# Nanobody substitutions against a putative Se/S carrier protein

The target is a putative Se/S carrier protein-like domain-containing protein from Eubacteriales, and the sequence shown may be one domain of it. The binder, a nanobody (VHH), faces a site made of loops and neighboring strands and helices.

Target sequence: MRPKELRIIVTFETTTAAMAFESEAKKRQIAGRLIPVPREITAGCGLSFSAPIEEKEQIYNLIQQLQYQQVLELII

Starting nanobody: QLQLVESGGGLVQAGGSMRLSCAASRNVADDIVGWHRQAPGKQRELVAKTRGKDPIYADSVKGRFTISRDNTKNTVYLQMNSLKVEDTAVYYCAAYDFAENRMYWGQGTQVTVSS

In silico complex, binder last:
């Protein structure tokens, strides 16, 4: 069983915004990838970008330049 | 399952050099690999990381430390030059596995820089 970790999670209004975020994160060598939005945030569908908490500073730099809905720290 | 084992730490005088090695239990060519450190009483901080292009370094080590890797040996290196007493810390090897979306950590190796 995989242990839960503190992660930084970015959510998006659209799939287009989610894909753009992941593409830019890859270019900047930011750890993380798209996952379904965690149930802790919503029961609905959607994509979120999930990264190890160690990427927090780079994630905050990225959200200043790209469209997103919200950013959260979750243990998942 | 990824296991990381650090080696190469020890005691060194200020101004000296030291090279840390990290043996990975599998190929890490597609991983983001890196080094973090934790000094006594401080939070663990990023030292260096790379996915194979343009490594990222903490400001405090730029120009003095170089991360590299040999993918044929599944080994990650940290070359530390011009060492300072404030570089004293436990150094941890880390790798991010994209498939699992998970960080893996070694047990750490002590680096002590004496004046």

All structures and binding changes described here come from computer prediction, with no laboratory measurement. Residues are numbered sequentially along each chain, not by an antibody scheme. Each design makes one substitution in the parent sequence, meaning the best design so far, and is compared with it.

## CDR3 beside the target's R33 strand

What does A99D, in the binder's CDR3, do to binding?

Result: The design is expected to bind about as well as the parent sequence. Alanine and aspartate both make a backbone hydrogen bond to target R33. The new negative charge finds no salt bridge with that arginine, and A99 stays.

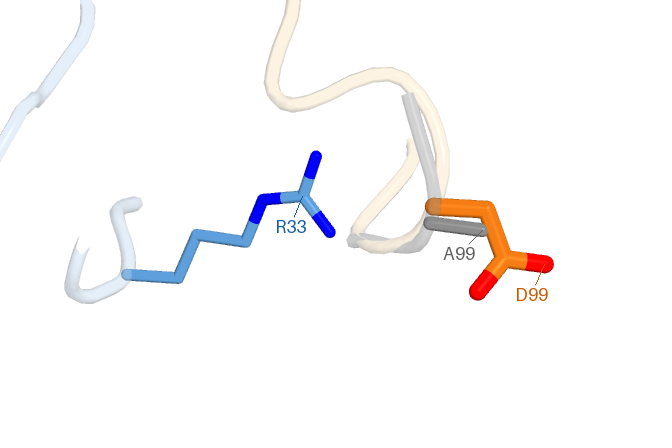
A99D beside target R33, with the old side chain in gray, the new one in orange and the target in blue. Dashes in these pictures mark polar contacts in a single prediction; the text goes by what most predictions agree on, which may be fewer bonds.

How does an aromatic residue fare at the same position, in A99Y?

Result: Predicted binding is again essentially unchanged. Tyrosine keeps the backbone hydrogen bond to target R33 and adds nothing with its ring. Since small, acidic and aromatic residues perform alike, this position probably works through its main chain. A99 is retained.

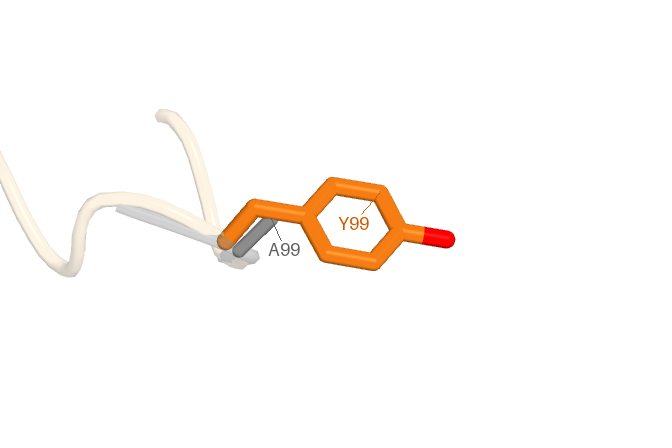
A99Y, with no target residue near enough to be drawn.

## CDR1 and CDR2 around target Q29

What follows from R51G in CDR2?

Result: This design is expected to be a much stronger binder, and it becomes the parent sequence. Arginine lies against target Q29 and makes a backbone hydrogen bond to it. Glycine keeps the bond, while binder K53 now settles against Q29. Removing a bulky side chain and freeing the backbone may let CDR2 fit this target loop more comfortably.

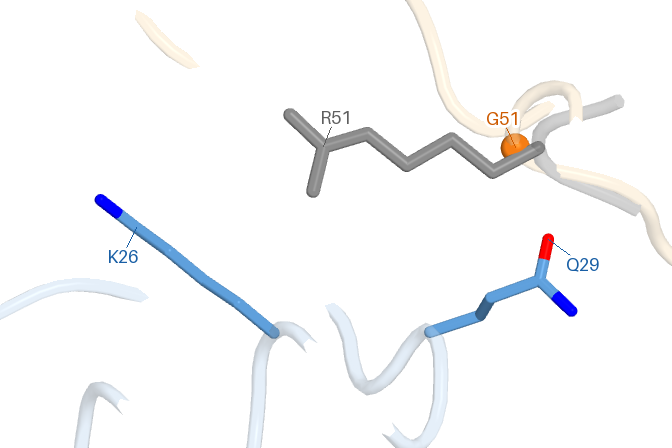
R51G, shown with target K26 and Q29.

What is the effect of I32T in CDR1?

Result: A much weaker binder is expected, so I32 stays. Isoleucine rests on target Q29 and A31, whereas threonine holds no consistent contact with the target. Binder F98 gains a contact with target R33, but this does not compensate. The smaller, more polar threonine probably cannot cover the loop as isoleucine does.

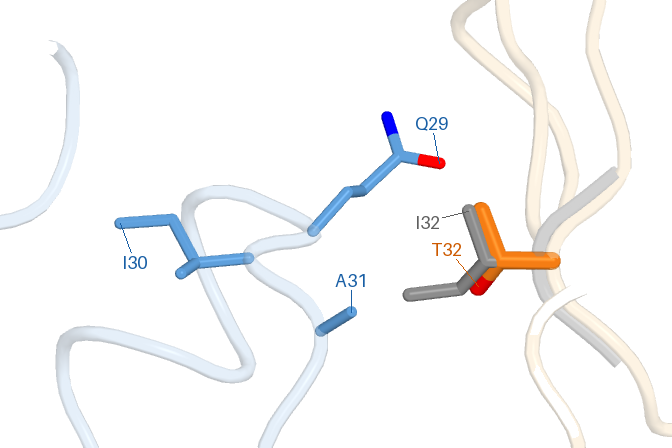
I32T facing target Q29, I30 and A31.

How does T50I, in CDR2, compare with the parent sequence?

Result: It is expected to be a weaker binder, and T50 is kept. Both threonine and isoleucine only graze target Q29, so the contacts do not explain the loss.

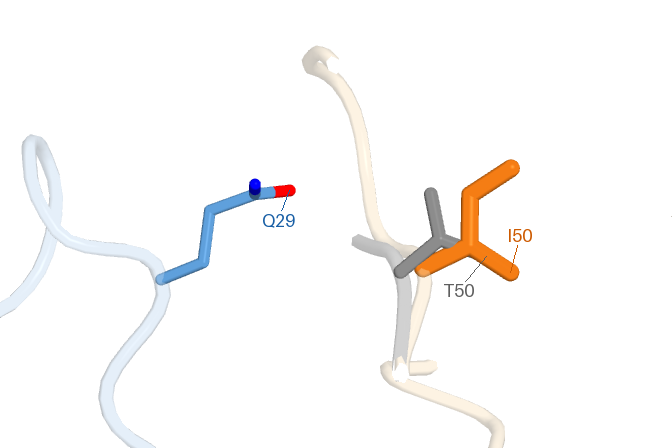
T50I near target Q29.

## CDR3 at the target's N-terminus and A31–G32 loop

What happens with E100Y in CDR3?

Result: The design is expected to be a comparable binder, and the parent sequence stands. Glutamate makes a backbone hydrogen bond to target R2, which tyrosine merely brushes. Binder R102 also comes close to the similarly charged target R7. Neither change appears to cost much overall.

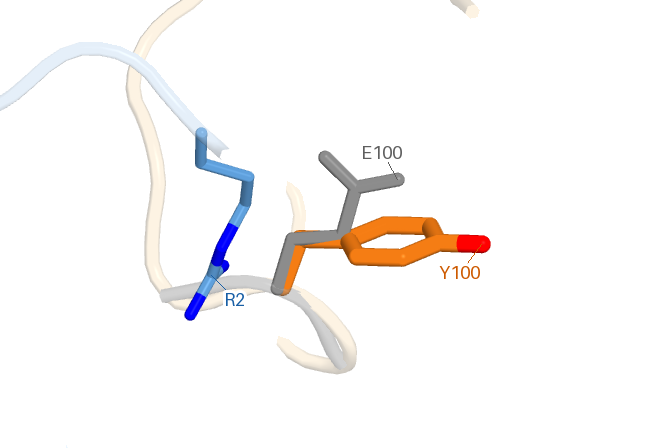
E100Y next to target R2.

What does Y96T, earlier in CDR3, do?

Result: This is expected to be a far weaker binder, and Y96 remains. Tyrosine lies across target A31, G32 and P52 and hydrogen bonds to the G32 backbone. With threonine, the nanobody cannot be placed reliably on the target, so its contacts are unknown. A short side chain plausibly leaves this largely nonpolar patch uncovered.

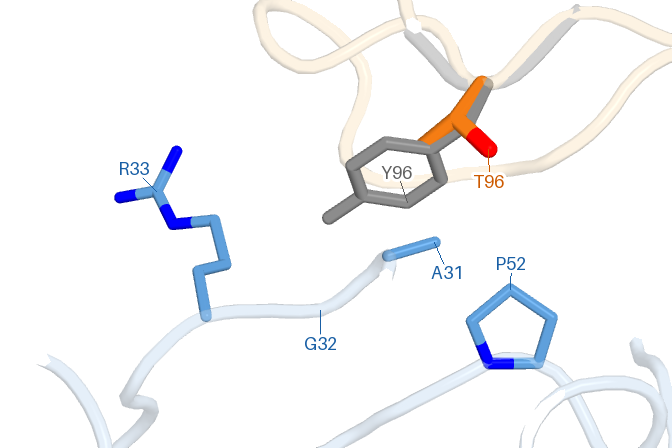
Y96T overlaid on the pose of the parent sequence, with target A31, G32, R33 and P52.

How does the charge reversal R102D in CDR3 fare?

Result: A weaker binder is expected, and the substitution is dropped. Arginine leans on target E5 and forms a salt bridge with it. Aspartate instead forms salt bridges with target R2 and R7, but sits close to the negative E5. That repulsion, along with the lost packing, may outweigh the new charge pairs.

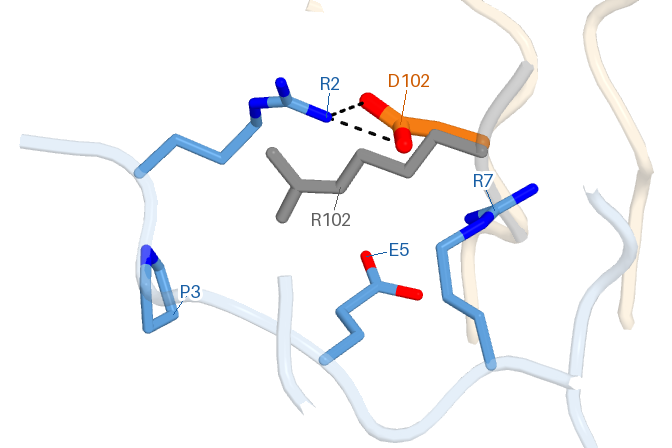
R102D among target R2, P3, E5 and R7.

And what about R102Y?

Result: The design is expected to bind about as strongly as the parent sequence, which keeps R102. Tyrosine gives up the salt bridge to target E5, but hydrogen bonds to E5 and rests against both it and target R2. Positive charge therefore seems dispensable here when a large neutral side chain can offer packing and a polar contact.

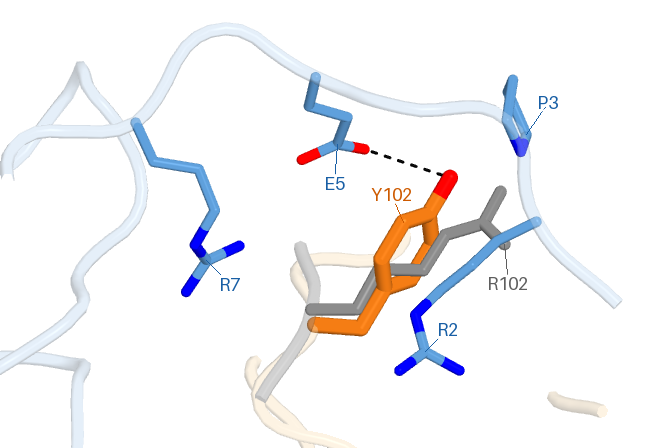
R102Y with target R2, P3, E5 and R7.

What comes of placing an amide in CDR3 with Y96N?

Result: The design is expected to be a much weaker binder and is set aside. Asparagine still touches target A31, but loses tyrosine's packing against G32 and P52 and its hydrogen bond to G32. Elsewhere, binder N101 moves against target G32, while binder R102 approaches the positive target R7 and hydrogen bonds to the backbone of target I76. These adjustments apparently cannot replace the ring.

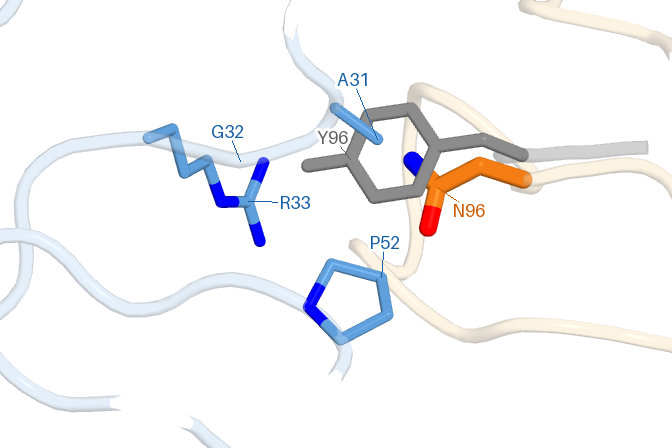
Y96N opposite target A31, G32, R33 and P52.

What about Y96F, which differs only by a hydroxyl group?

Result: This design is expected to be a stronger binder, and F96 joins G51 in the parent sequence. Phenylalanine covers target A31, G32 and P52 as tyrosine does, without the hydrogen bond to G32. Binder K49 also gains a hydrogen bond to target Q58. Read alongside the threonine and asparagine designs, this suggests that the ring is what counts, and that a fully nonpolar ring better suits a surface of alanine, glycine and proline.

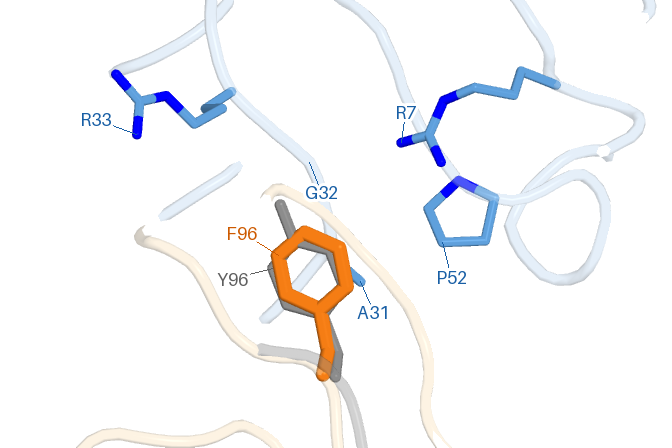
Y96F, shown with target R7, A31, G32, R33 and P52.

## CDR2 where the target's helix meets its loop

How does K53T in CDR2 affect binding?

Result: It is expected to give a weaker binder, so K53 stays. Lysine lies along target Q29 and makes a backbone hydrogen bond to it. Threonine hydrogen bonds to Q29 but lacks the packing, and binder R102 loses its contact with target R2. Lysine's long hydrocarbon stem may supply a surface that threonine is too short to match.

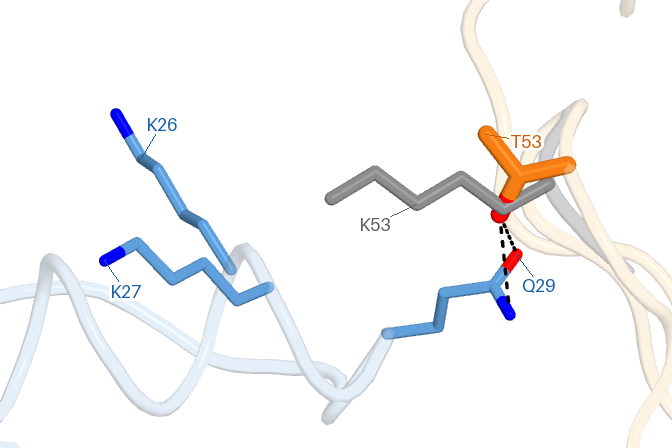
K53T beside target K26, K27 and Q29.

## CDR3 around target A31, G32 and P52

What does M103Y in CDR3 change?

Result: A stronger binder is expected, and Y103 is carried forward. Methionine touches target P52. Tyrosine keeps that contact, extends to target A31 and hydrogen bonds to target E55. Its ring suits the nonpolar patch and its hydroxyl suits the acidic edge, which probably more than offsets the loss of the salt bridge between binder R102 and target E5.

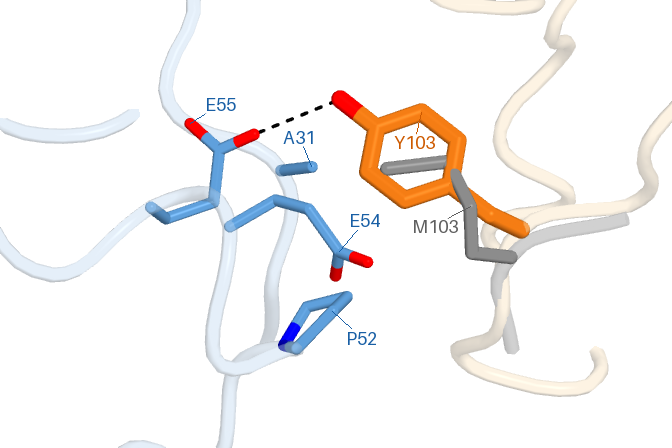
M103Y with target A31, P52, E54 and E55.

What does tyrosine do elsewhere in CDR3, in F98Y?

Result: The design is expected to be a similar binder, and F98 is retained. Phenylalanine makes a backbone hydrogen bond to target R33, whereas tyrosine only skims G32 and R33. Meanwhile, binder R102 regains its salt bridge with target E5. The changes may cancel, or each may matter little.

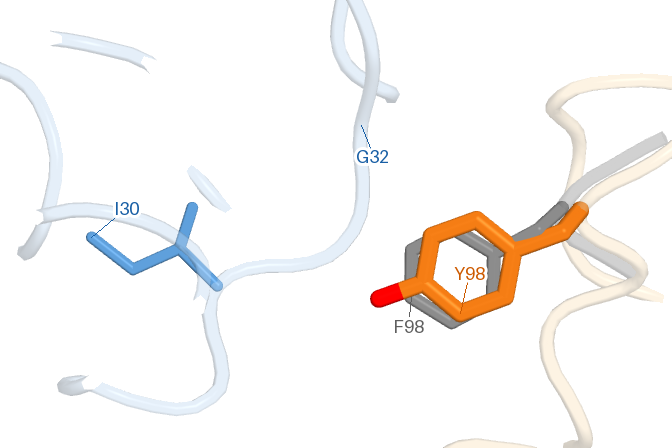
F98Y near target I30 and G32.

How does F96G, in the same loop, fare?

Result: It is expected to be a far weaker binder, and F96 stays. Glycine has no side chain to replace the ring on target A31, G32 and P52, and the prediction yields no dependable arrangement of the complex. This supports the inference that the patch needs aromatic cover.

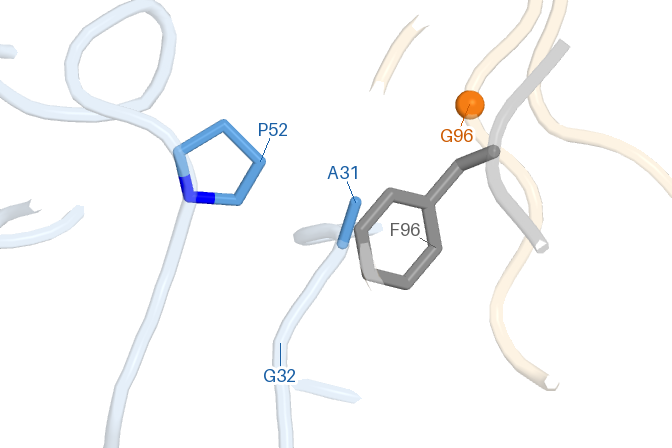
F96G opposite target A31, G32 and P52.

## CDR1 and CDR2 along the target's Q29–A31 loop

What happens when G51R returns arginine to CDR2?

Result: The design is expected to be a weaker binder, so G51 is kept. Arginine preserves the backbone hydrogen bond to target Q29 and adds its own packing there. However, binder G52 loses its backbone hydrogen bond to Q29, and binder K53 no longer rests against it. As the earlier comparison suggests, arginine seems to make its contact at its neighbors' expense.

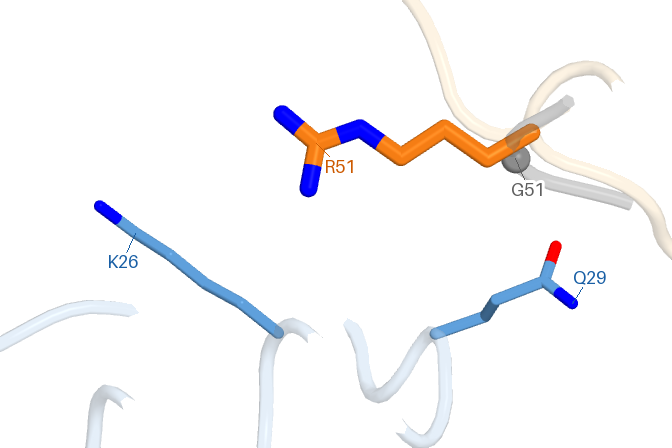
G51R, shown with target K26 and Q29.

What is the outcome of K49Y in CDR2?

Result: A much weaker binder is expected, and K49 remains. Lysine forms a salt bridge with target E55 and hydrogen bonds to target Q58 and the Q29 backbone. The tyrosine design has no trustworthy placement from which to read contacts. A rigid, neutral ring probably cannot link these partners as a flexible, positively charged side chain can.

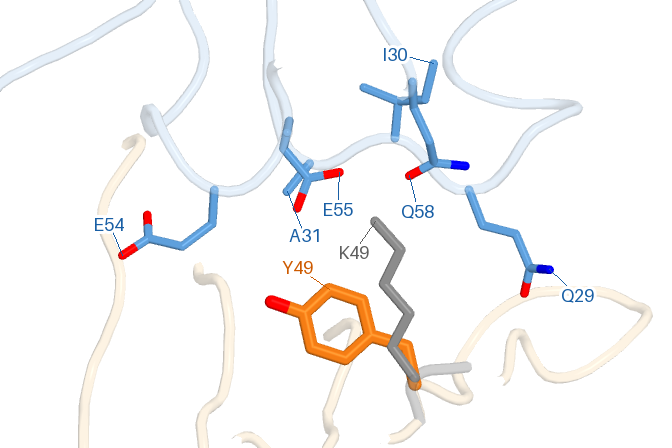
K49Y with target Q29, I30, A31, E54, E55 and Q58.

What does an acidic residue do in CDR1, with I32D?

Result: This design is expected to be a much weaker binder and is not kept. Isoleucine sits against target Q29, I30 and A31, while aspartate scarcely reaches Q29. Binder I56 gains contact with target Q29 and binder N101 with target G32, but binder K49 loses its hydrogen bond to target Q58. As with threonine, a smaller polar side chain seems a poor substitute for hydrophobic bulk.

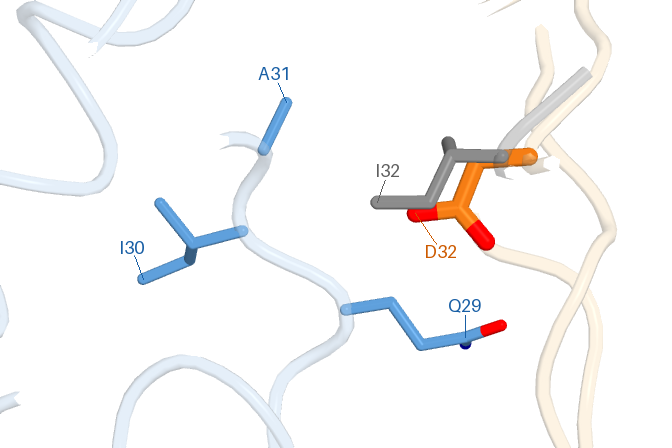
I32D facing target Q29, I30 and A31.

## The whole interface

The best design overall combines R51G, Y96F and M103Y. It is expected to be a much stronger binder than the starting nanobody, and its interface is predicted with confidence.

Final nanobody: QLQLVESGGGLVQAGGSMRLSCAASRNVADDIVGWHRQAPGKQRELVAKTGGKDPIYADSVKGRFTISRDNTKNTVYLQMNSLKVEDTAVYYCAAFDFAENRYYWGQGTQVTVSS

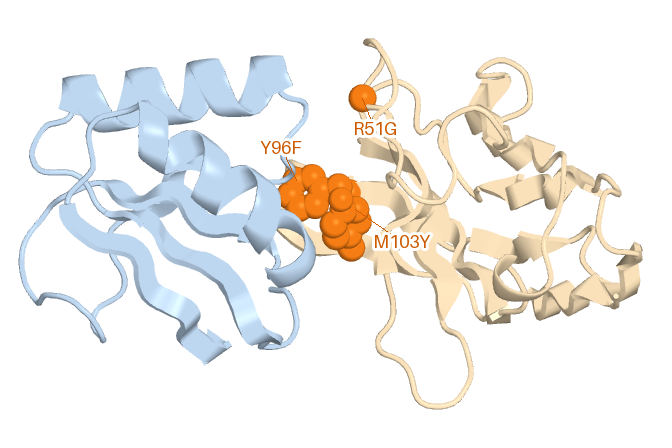
The final complex, with the target in pale blue, the binder in pale orange and the side chains that differ from the start as orange spheres.

The predictions favor nonpolar cover over the target's Q29–G32 loop and P52. On the binder, that means isoleucine at position 32 and an aromatic ring at 96, with phenylalanine preferred to tyrosine. Tyrosine suits position 103, where its hydroxyl can reach target E55. In CDR2, they favor lysine at 49 to link target Q29, E55 and Q58, glycine at 51 so that its neighbors can gather around Q29, and the long lysine side chain at 53.

Binder positions 98, 99 and 100 tolerate the substitutions tried, and 102 accepts arginine or tyrosine. Binder D54, N101 and W105 also contact the target, but no design tests their importance.

The predictions weigh most heavily against small polar residues at binder position 32, loss of the ring at 96 and tyrosine at 49. They also disfavor isoleucine at 50, arginine at 51, threonine at 53 and aspartate at 102, next to the target's acidic E5.